Engineer: The target is an archaeal UDP-N-acetylglucosamine 2-epimerase.

Target sequence: MRRKILVTTGTRAEYGILRPLLRAISNSKKLELFLVVTGMHLSKKYGYTIKEIKKDGFMIYDVVDMIPKDDSLYSMSIELGNGVISFSKILRRLKPDINVILGDRDEMLASAIAAYHMNIPNAHIHGGDRTQGGIDEYNRHAITKISNIHFAATKKSKVRIIKMGEDPKYVFLTGSPSIDEIVSEISTIQDIQKKYDLKLSGNEILLVQHPVTTETDLAEKQILSTLQAVIRTKRKIIAIAPNSDAGNRIIFRHLKSYSKKYPSIRLYASLPRSDYLGMIKNCGLLVGNSSSGIIDASYFDTPVVNIGIRQKGRETGSNVYHVEYFKENLIYETILKALKTKRRTSRTHHIYGQGHASEKIVNCLETIRLNRHLIKKQIFY

Starting minibinder: MDEYEEAEALADRMAAAPDRYSDAEFRRHFRRIIRALGITDHALESILRQVYGEDSAIYRRFRRLFR

Structure prediction before any mutation:
């Protein structure tokens, strides 16, 4: 009998990171994949994600709606509760052997909470990563404490998980699944230029800015500062809409307004991961506060201007230029500095692994004993 | 129009005028939508609730027809 593996994805970006793992699970003779889709995947505007999942050959087992009615912190808290309810119903029906969770989004916390209440072990990917801000930091460490199996992306993250009191027997260094697809499945510059009707010279700015959930009242000032800075460069700007965190609507409104006013700005709601990786590789610079600016860009040695606290403290390569505050002049000057630096792959290469994370994860999911010792965890120190 | 847009449009038509469709037609159309989207019955139930509401005729008809 194959083990039932539940995996949840809440965004197109997460799906792209998970896809190599989903394939590895589906190809296993010992595992059976059950995929739940949440968040922005369920919007009519974002229906492309369901299409992409079907095209890749995956069945969507169920969906969970956690889209907030507005972008307030209150609505986020309410939707976390609704998420726990929805996942509890799915878990009661499916009774998976293992609940696999990637990252630190509210959807993943909701899934993890429901699972541990039902004695279903959580396997957490990218636990132990450290940043200095946002609800994601709090969620990530909370998920660690309610997970039974840990797949760390880096050596330091593995050590941090263990120092948090997790049993080293269940903490595995695998690298990041985000690296797995980079080696073999990124879109070429030619394909990107044709598909998006773009010419990429290597001087473009890729802009990905999300709200900082501990600073939601500043979201408007933050995005305006960034937009004013990038416009001053007089470069082509490829902007991607923010995630669904509190404060996202004002960010999107200004992105949309600026894209209408400035022909140099092209705004996309989302990109397939292979296209997004191709853009990271071929653009001159990434600007914003996305985790991809730390993890994915380091593989390509793409310069990154990382702004504010959202990713501050995460392990970075020398390609990352950190800007403490969302101030137009600081961002602009740092962009100019970053654009002058030649790419150097030897300094940042392979912090997040070699591209075999999915294989390592599947080996563990196939072989780990699902016994009372795994379920009845205690602080290990 | 691709098959995803067709599925969405079909669901909207069924929601707007549910009395125009027999149970057999609803069942046939729901199965077509399920196949077009690559989803399960559980997933479609959840989608119908989210888009049209749990008090909608289309959602209630789906629940009755797809236990």
């Amino acid at each position: 009998m194959r083990r039932k593996i539940l995996v949840t994805t809440g965004t197109r970006a997460e799906y792209g990171i998970l896809r190599p793992l989903l394939r590895a699970i589906s190809n296993s003779k010992k595992l059976e994949l059950f995929l739940v889709v949440t968040g922005m995947h369920l919007s009519k505007k974002y229906g492309y994600t369901i299409k992409e999942i079907k095209k890749d050959g995956f069945m969507i087992y169920d969906v969970v709606d956690m889209i907030p009615k507005d972008d307030s912190l209150y609505s986020m808290s309410i939707e976390l509760g609704n998420g726990v309810i929805s996942f509890s119903k799915i878990l009661r029906r499916l009774k998976p052997d293992i609940n696999v969770i990637l990252g630190d989004r509210d959807e993943m916390l909701a899934s993890a909470i429901a699972a541990y209440h039902m004695n279903i072990p959580n396997a957490h990917i990218h636990g132990g990563d450290r940043t200095q801000g946002g609800i994601d930091e709090y969620n990530r460490h909370a998920i660690t404490k309610i997970s039974n199996i840990h797949f760390a992306a880096t050596k330091k993250s593995k050590v941090r998980i263990i120092k948090m009191g997790e049993d080293p027997k269940y903490v595995f260094l695998t690298g990041s699944p985000s690296i797995d697809e980079i080696v073999s499945e990124i879109s070429t510059i030619q394909d990107i230029q044709k598909k998006y009707d773009l010419k990429l010279s290597g001087n473009e700015i890729l802009l990905v800015q999300h709200p900082v959930t501990t600073e939601t009242d500043l979201a408007e000032k933050q995005i305006l500062s960034t937009l004013q800075a990038v416009i001053r460069t007089k470069r082509k700007i490829i902007a991607i809409a923010p995630n669904s965190d509190a404060g996202n609507r004002i960010i999107f409104r200004h992105l949309k307004s600026y894209s209408k006013k400035y022909p140099s700005i092209r705004l996309y709601a989302s990109l397939p991961r292979s296209d997004y990786l191709g853009m990271i590789k071929n653009c001159g610079l990434l600007v914003g506060n996305s985790s991809s600016g730390i993890i994915d860009a380091s593989y390509f040695d793409t310069p990154v201007v990382n702004i504010g606290i959202r990713q501050k403290g995460r392990e970075t390569g020398s390609n990352v230029y950190h800007v403490e505050y969302f101030k137009e002049n600081l961002i602009y000057e740092t962009i100019l500095k970053a654009l002058k630096t030649k790419r150097r792959t030897s300094r940042t290469h392979h912090i997040y692994g070699q591209g075999h994370a999915s294989e390592k994860i599947v080996n563990c999911l196939e072989t780990i004993r699902l016994n009372r010792h795994l379920i009845k965890k205690q602080i290990f120190y | 129009m691709d098959e995803y847009e067709e599925a969405e449009a079909l669901a909207d038509r069924m929601a707007a005028a549910p009395d125009r469709y027999s149970d057999a037609e609803f069942r046939r159309h729901f199965r077509r939508i399920i196949r077009a989207l690559g989803i399960t019955d559980h997933a479609l139930e959840s989608i119908l609730r989210q888009v049209y509401g749990e008090d909608s005729a289309i959602y209630r008809r789906f629940r009755r027809l797809f236990r």

Analyst: All structures and effects on binding here are computed predictions, not measurements.

Engineer: Binder Tyr4, in helix 1, rests against target Ile50 and Lys51 and hydrogen-bonds to the Lys51 backbone. What is the expected effect of Tyr4→Phe?

Analyst: It is expected to enhance binding, so it enters the working design. Phe4 keeps both neighbours without the hydrogen bond, and binder Glu8 gains contact with target Tyr46. The ring seems to matter more than the hydroxyl, whose bond may not repay the cost of shedding water.

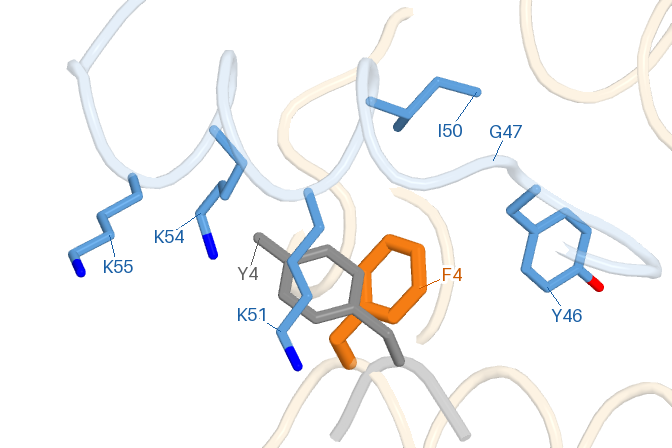
Tyr4→Phe near target Ile50 and Lys51, with the old side chain gray, the new one orange and target residues blue. In every panel, a dashed line is a polar contact in that particular model; a bond that most other predictions lack is treated as absent in the text.

Engineer: Binder Val51, in helix 3, touches target Lys45. If we introduce Val51→Glu, should we expect improvement?

Analyst: No, expect a steep decline, so Val51 stays. The variant cannot be placed reliably on the target, leaving no contacts to interpret. Possibly a charge is costly where a small nonpolar group sat.

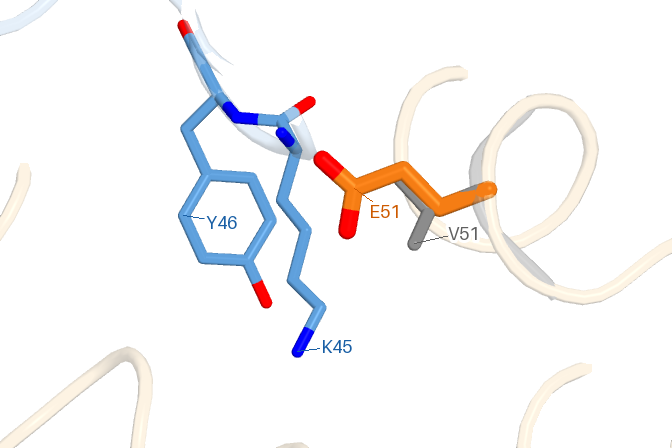
Val51→Glu laid onto the earlier design's pose, beside target Lys45 and Tyr46.

Engineer: Binder Glu8, in helix 1, lies against target Tyr46. Is Glu8→Arg an upgrade or a downgrade?

Analyst: Neither; it is a predicted sideways move, and we keep Glu8. Arg8 touches target Leu42 and hydrogen-bonds to its backbone, while binder Leu37 and Ile47 lose target Tyr46. The gains and losses may cancel.

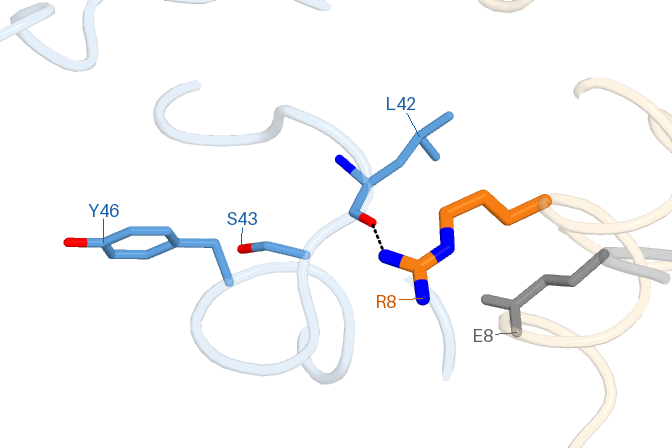
Glu8→Arg near target Leu42, Ser43 and Tyr46.

Engineer: Gly38, in a binder loop, shares a backbone hydrogen bond with target Ile60. Does Gly38→Asn reduce affinity?

Analyst: No, it raises predicted affinity and joins the working design. Asn38 keeps that bond, adds one to the backbone of target Phe58 and touches target Met59. Elsewhere, binder Gln50 bonds to target His41, though contacts with target Tyr46 are lost. The new side chain probably anchors the loop more firmly.

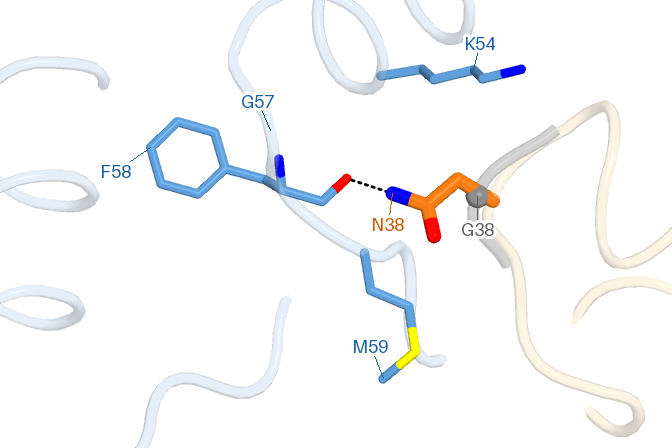
Gly38→Asn near target Gly57, Phe58 and Met59.

Engineer: Next along that loop, Ile39 leans on target Ile60. What should Ile39→Ala do to binding?

Analyst: It is expected to diminish it, so Ile39 stays. Alanine only grazes target Met59 and Ile60, which suggests that a methyl group is too short to replace isoleucine's hydrophobic contact.

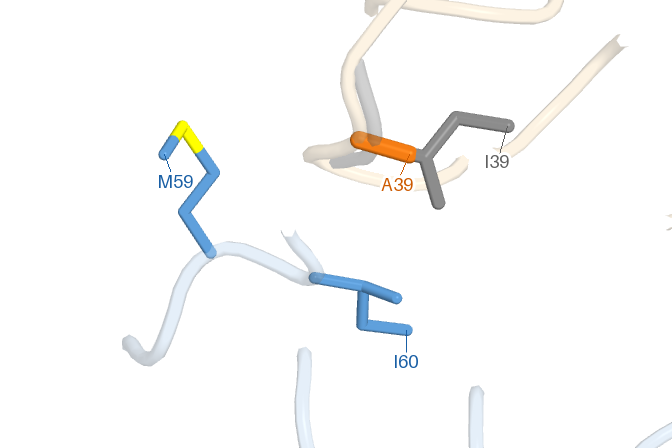
Ile39→Ala beside target Met59 and Ile60.

Engineer: Binder Asp2, just before helix 1, forms a salt bridge with target Lys51. Should Asp2→Gln improve the binder?

Analyst: No, expect no meaningful change; Asp2 remains. Gln2 has no lasting contact with the target. The bridge apparently adds little, as is common for charge pairs exposed to water.

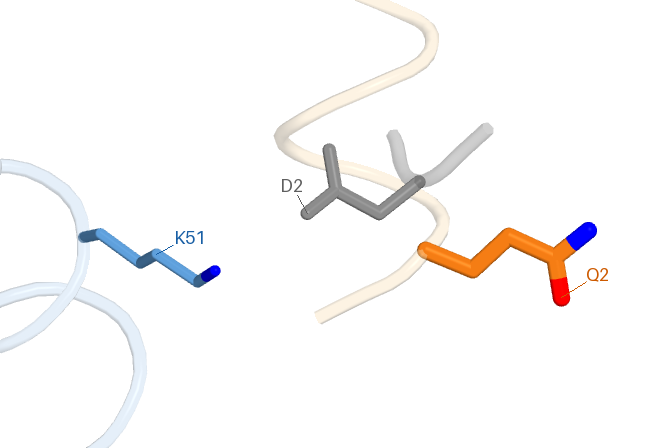
Asp2→Gln with target Lys51.

Engineer: Binder Ala43, in helix 3, sits against target Asp62. Would Ala43→Leu be an upgrade or a downgrade?

Analyst: A large predicted downgrade, so we retain alanine. No dependable bound arrangement emerges. My inference is that the helix lies too close to the target strand to admit leucine.

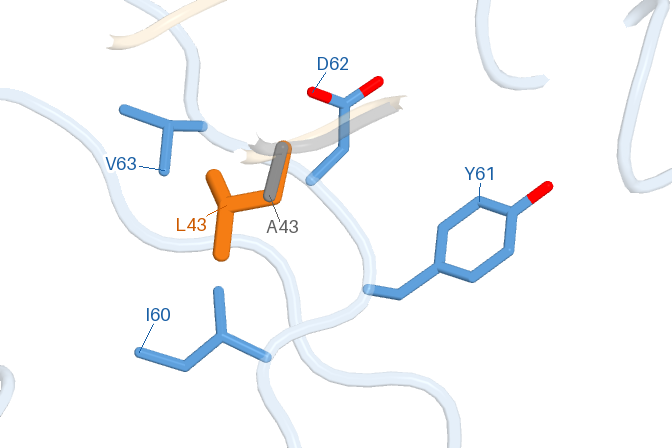
Ala43→Leu laid onto the earlier design's pose, near target Ile60, Asp62 and Val63.

Engineer: Binder Ala11, in helix 1, makes no consistent contact with the target. Does Ala11→Met reduce affinity?

Analyst: No, predicted affinity stays about level, and the edit is set aside. Methionine does not engage the target either. The bond between binder Gln50 and target His41 disappears, so it may be dispensable.

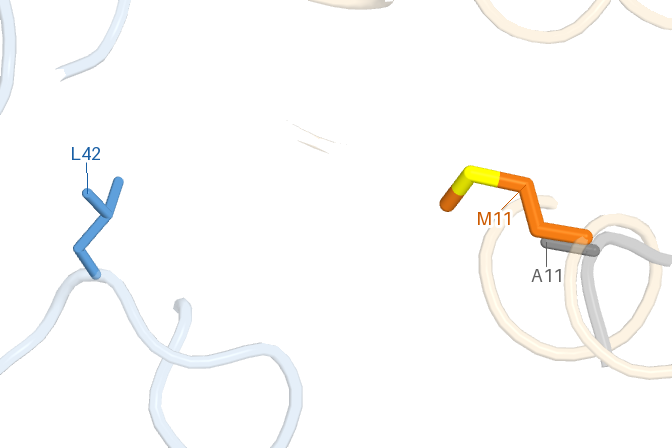
Ala11→Met with target Leu42.

Engineer: Binder His42, in helix 3, contacts target Tyr61 and Arg93 and hydrogen-bonds to that arginine. What effect do you expect from His42→Phe?

Analyst: Binding is expected to strengthen, and the working design takes Phe42. It touches both residues without the hydrogen bond, and binder Glu5 gains a salt bridge to target Lys51. A more hydrophobic ring plausibly suits the tyrosine, and aromatic faces can also attract arginine's positive charge.

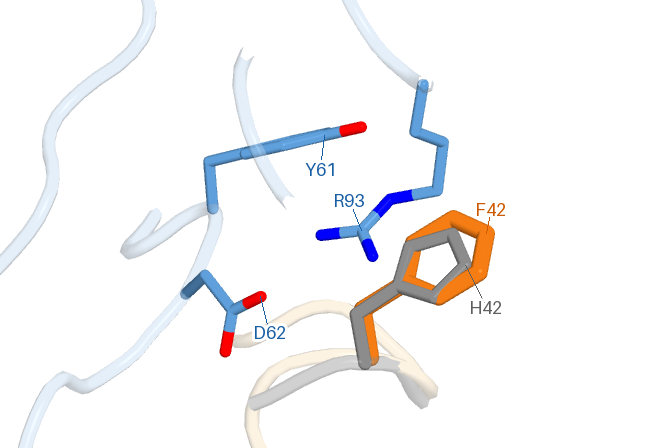
His42→Phe near target Tyr61 and Arg93.

Engineer: This round returns to binder Ala43, against target Asp62. If we introduce Ala43→Lys, should the binder improve?

Analyst: No, expect a severe decline; Ala43 stays. The prediction settles on no trustworthy placement. Lysine could in principle pair with aspartate, but lack of room probably outweighs that attraction.

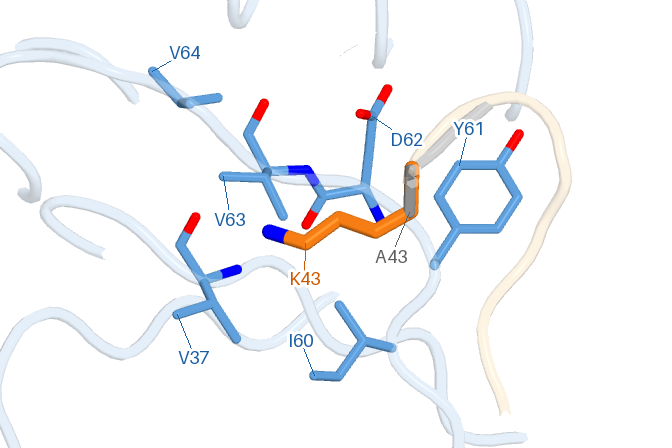
Ala43→Lys laid onto the earlier design's pose, near target Ile60, Asp62 and Val63.

Engineer: Binder Ile39 still rests on target Ile60. Is Ile39→Thr an upgrade or a downgrade?

Analyst: A major downgrade in predicted binding, so it is dropped. Thr39 hydrogen-bonds to the Ile60 backbone in place of the nonpolar contact. Binder Thr40 loses its own backbone bond to Ile60 and its contact with target Met59. The smaller, polar residue seems to disturb the loop's pairing with the target.

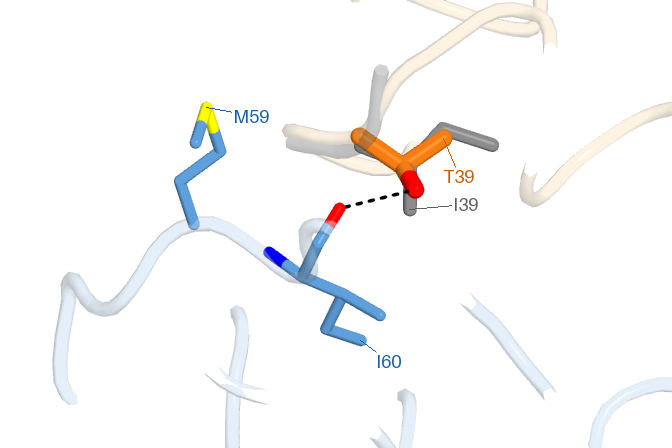
Ile39→Thr beside target Met59 and Ile60.

Engineer: Binder Phe42 lies against target Tyr61 and Arg93. Does Phe42→Gln reduce affinity?

Analyst: Yes, it lowers predicted affinity, and we keep Phe42. Glutamine touches and hydrogen-bonds to Arg93 but loses Tyr61. Histidine and phenylalanine both reach that tyrosine, suggesting that ring contact is worth more than the bond.

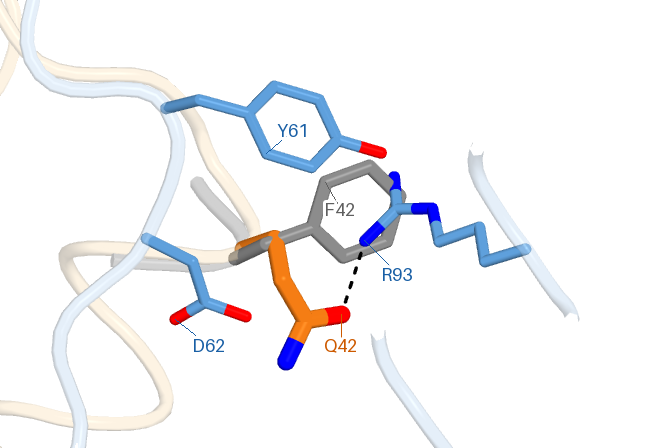
Phe42→Gln near target Tyr61 and Arg93.

Engineer: At binder Ile39, with its contact to target Ile60, what is the expected effect of Ile39→Lys?

Analyst: It is expected to diminish binding sharply, so the working design is unchanged. The binder's position becomes too uncertain to read contacts. Taken with alanine and threonine, this suggests the site needs both bulk and nonpolar character.

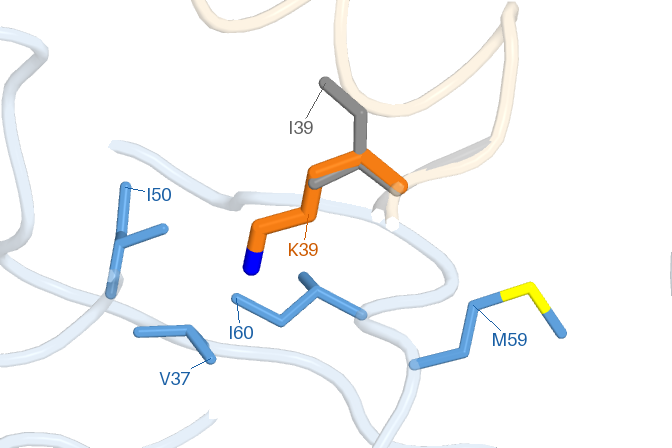
Ile39→Lys laid onto the earlier design's pose, near target Ile50, Met59 and Ile60.

Engineer: Binder Ala43 still meets target Asp62. Should we expect improvement from Ala43→Val?

Analyst: No, expect a large decline, so alanine remains. Valine touches target Ile60, Asp62 and Val63, but binder Ser46 loses its hydrogen bond to Asp62. Binder Glu5 and Glu8 also lose target Lys51 and Leu42, respectively. Even modest extra bulk may wedge the binder out of position.

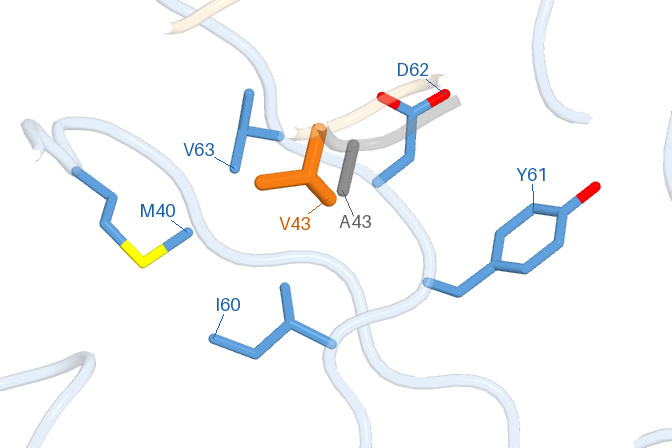
Ala43→Val near target Ile60, Asp62 and Val63.

Engineer: Binder Phe42 has target Tyr61 and Arg93 as partners. Is Phe42→Arg an upgrade or a downgrade?

Analyst: A large predicted downgrade, and Phe42 stays. Arg42 loses Tyr61 and brings its positive charge up against Arg93. Binder Glu5 loses its salt bridge, and binder Gln50 parts from target His41. Repulsion probably compounds the missing ring contact, which would explain why arginine fares worse than glutamine.

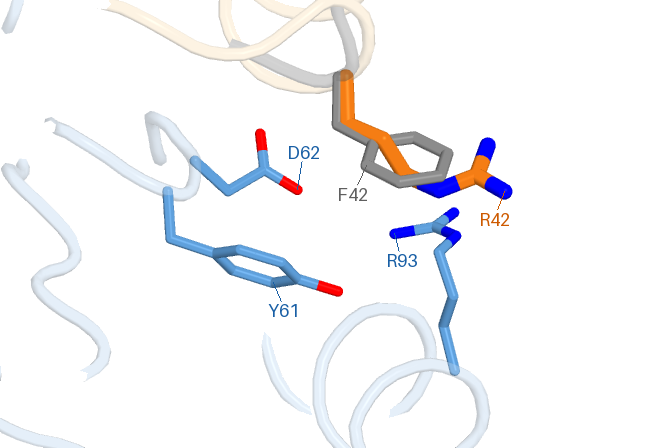
Phe42→Arg near target Tyr61 and Arg93.

Engineer: Which design comes out best overall?

Analyst: The one carrying Tyr4→Phe + Gly38→Asn + His42→Phe. It is predicted to bind far better than the start, and its interface is modelled with confidence.

Final sequence: MDEFEEAEALADRMAAAPDRYSDAEFRRHFRRIIRALNITDFALESILRQVYGEDSAIYRRFRRLFR

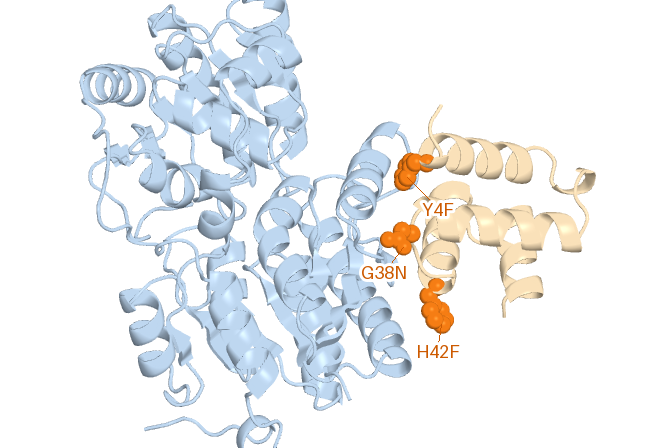
The whole final complex, with the target pale blue, the binder pale orange and the side chains from Tyr4→Phe + Gly38→Asn + His42→Phe as orange spheres.

Engineer: What does this target want from a binder?

Analyst: The predictions favor a binder loop and the start of helix 3 fitted closely along target Phe58 through Val63. On the binder, that means asparagine at 38 to bond with the target backbone, a bulky hydrophobic residue such as isoleucine at 39, and a small one such as alanine at 43. Binder Thr40 and Ser46 supply further hydrogen bonds, though no round edits them.

They also favor phenylalanine at binder position 42, against target Tyr61 and Arg93, and at position 4, against target Ile50 and Lys51, even at the cost of a hydrogen bond. The edits tried at binder positions 2, 8 and 11 make little difference.

On the binder, the predictions argue against enlarging Ala43, making Ile39 small, polar or charged, and replacing Val51 with glutamate. They also disfavor giving up the ring at 42, especially for a positive charge beside target Arg93.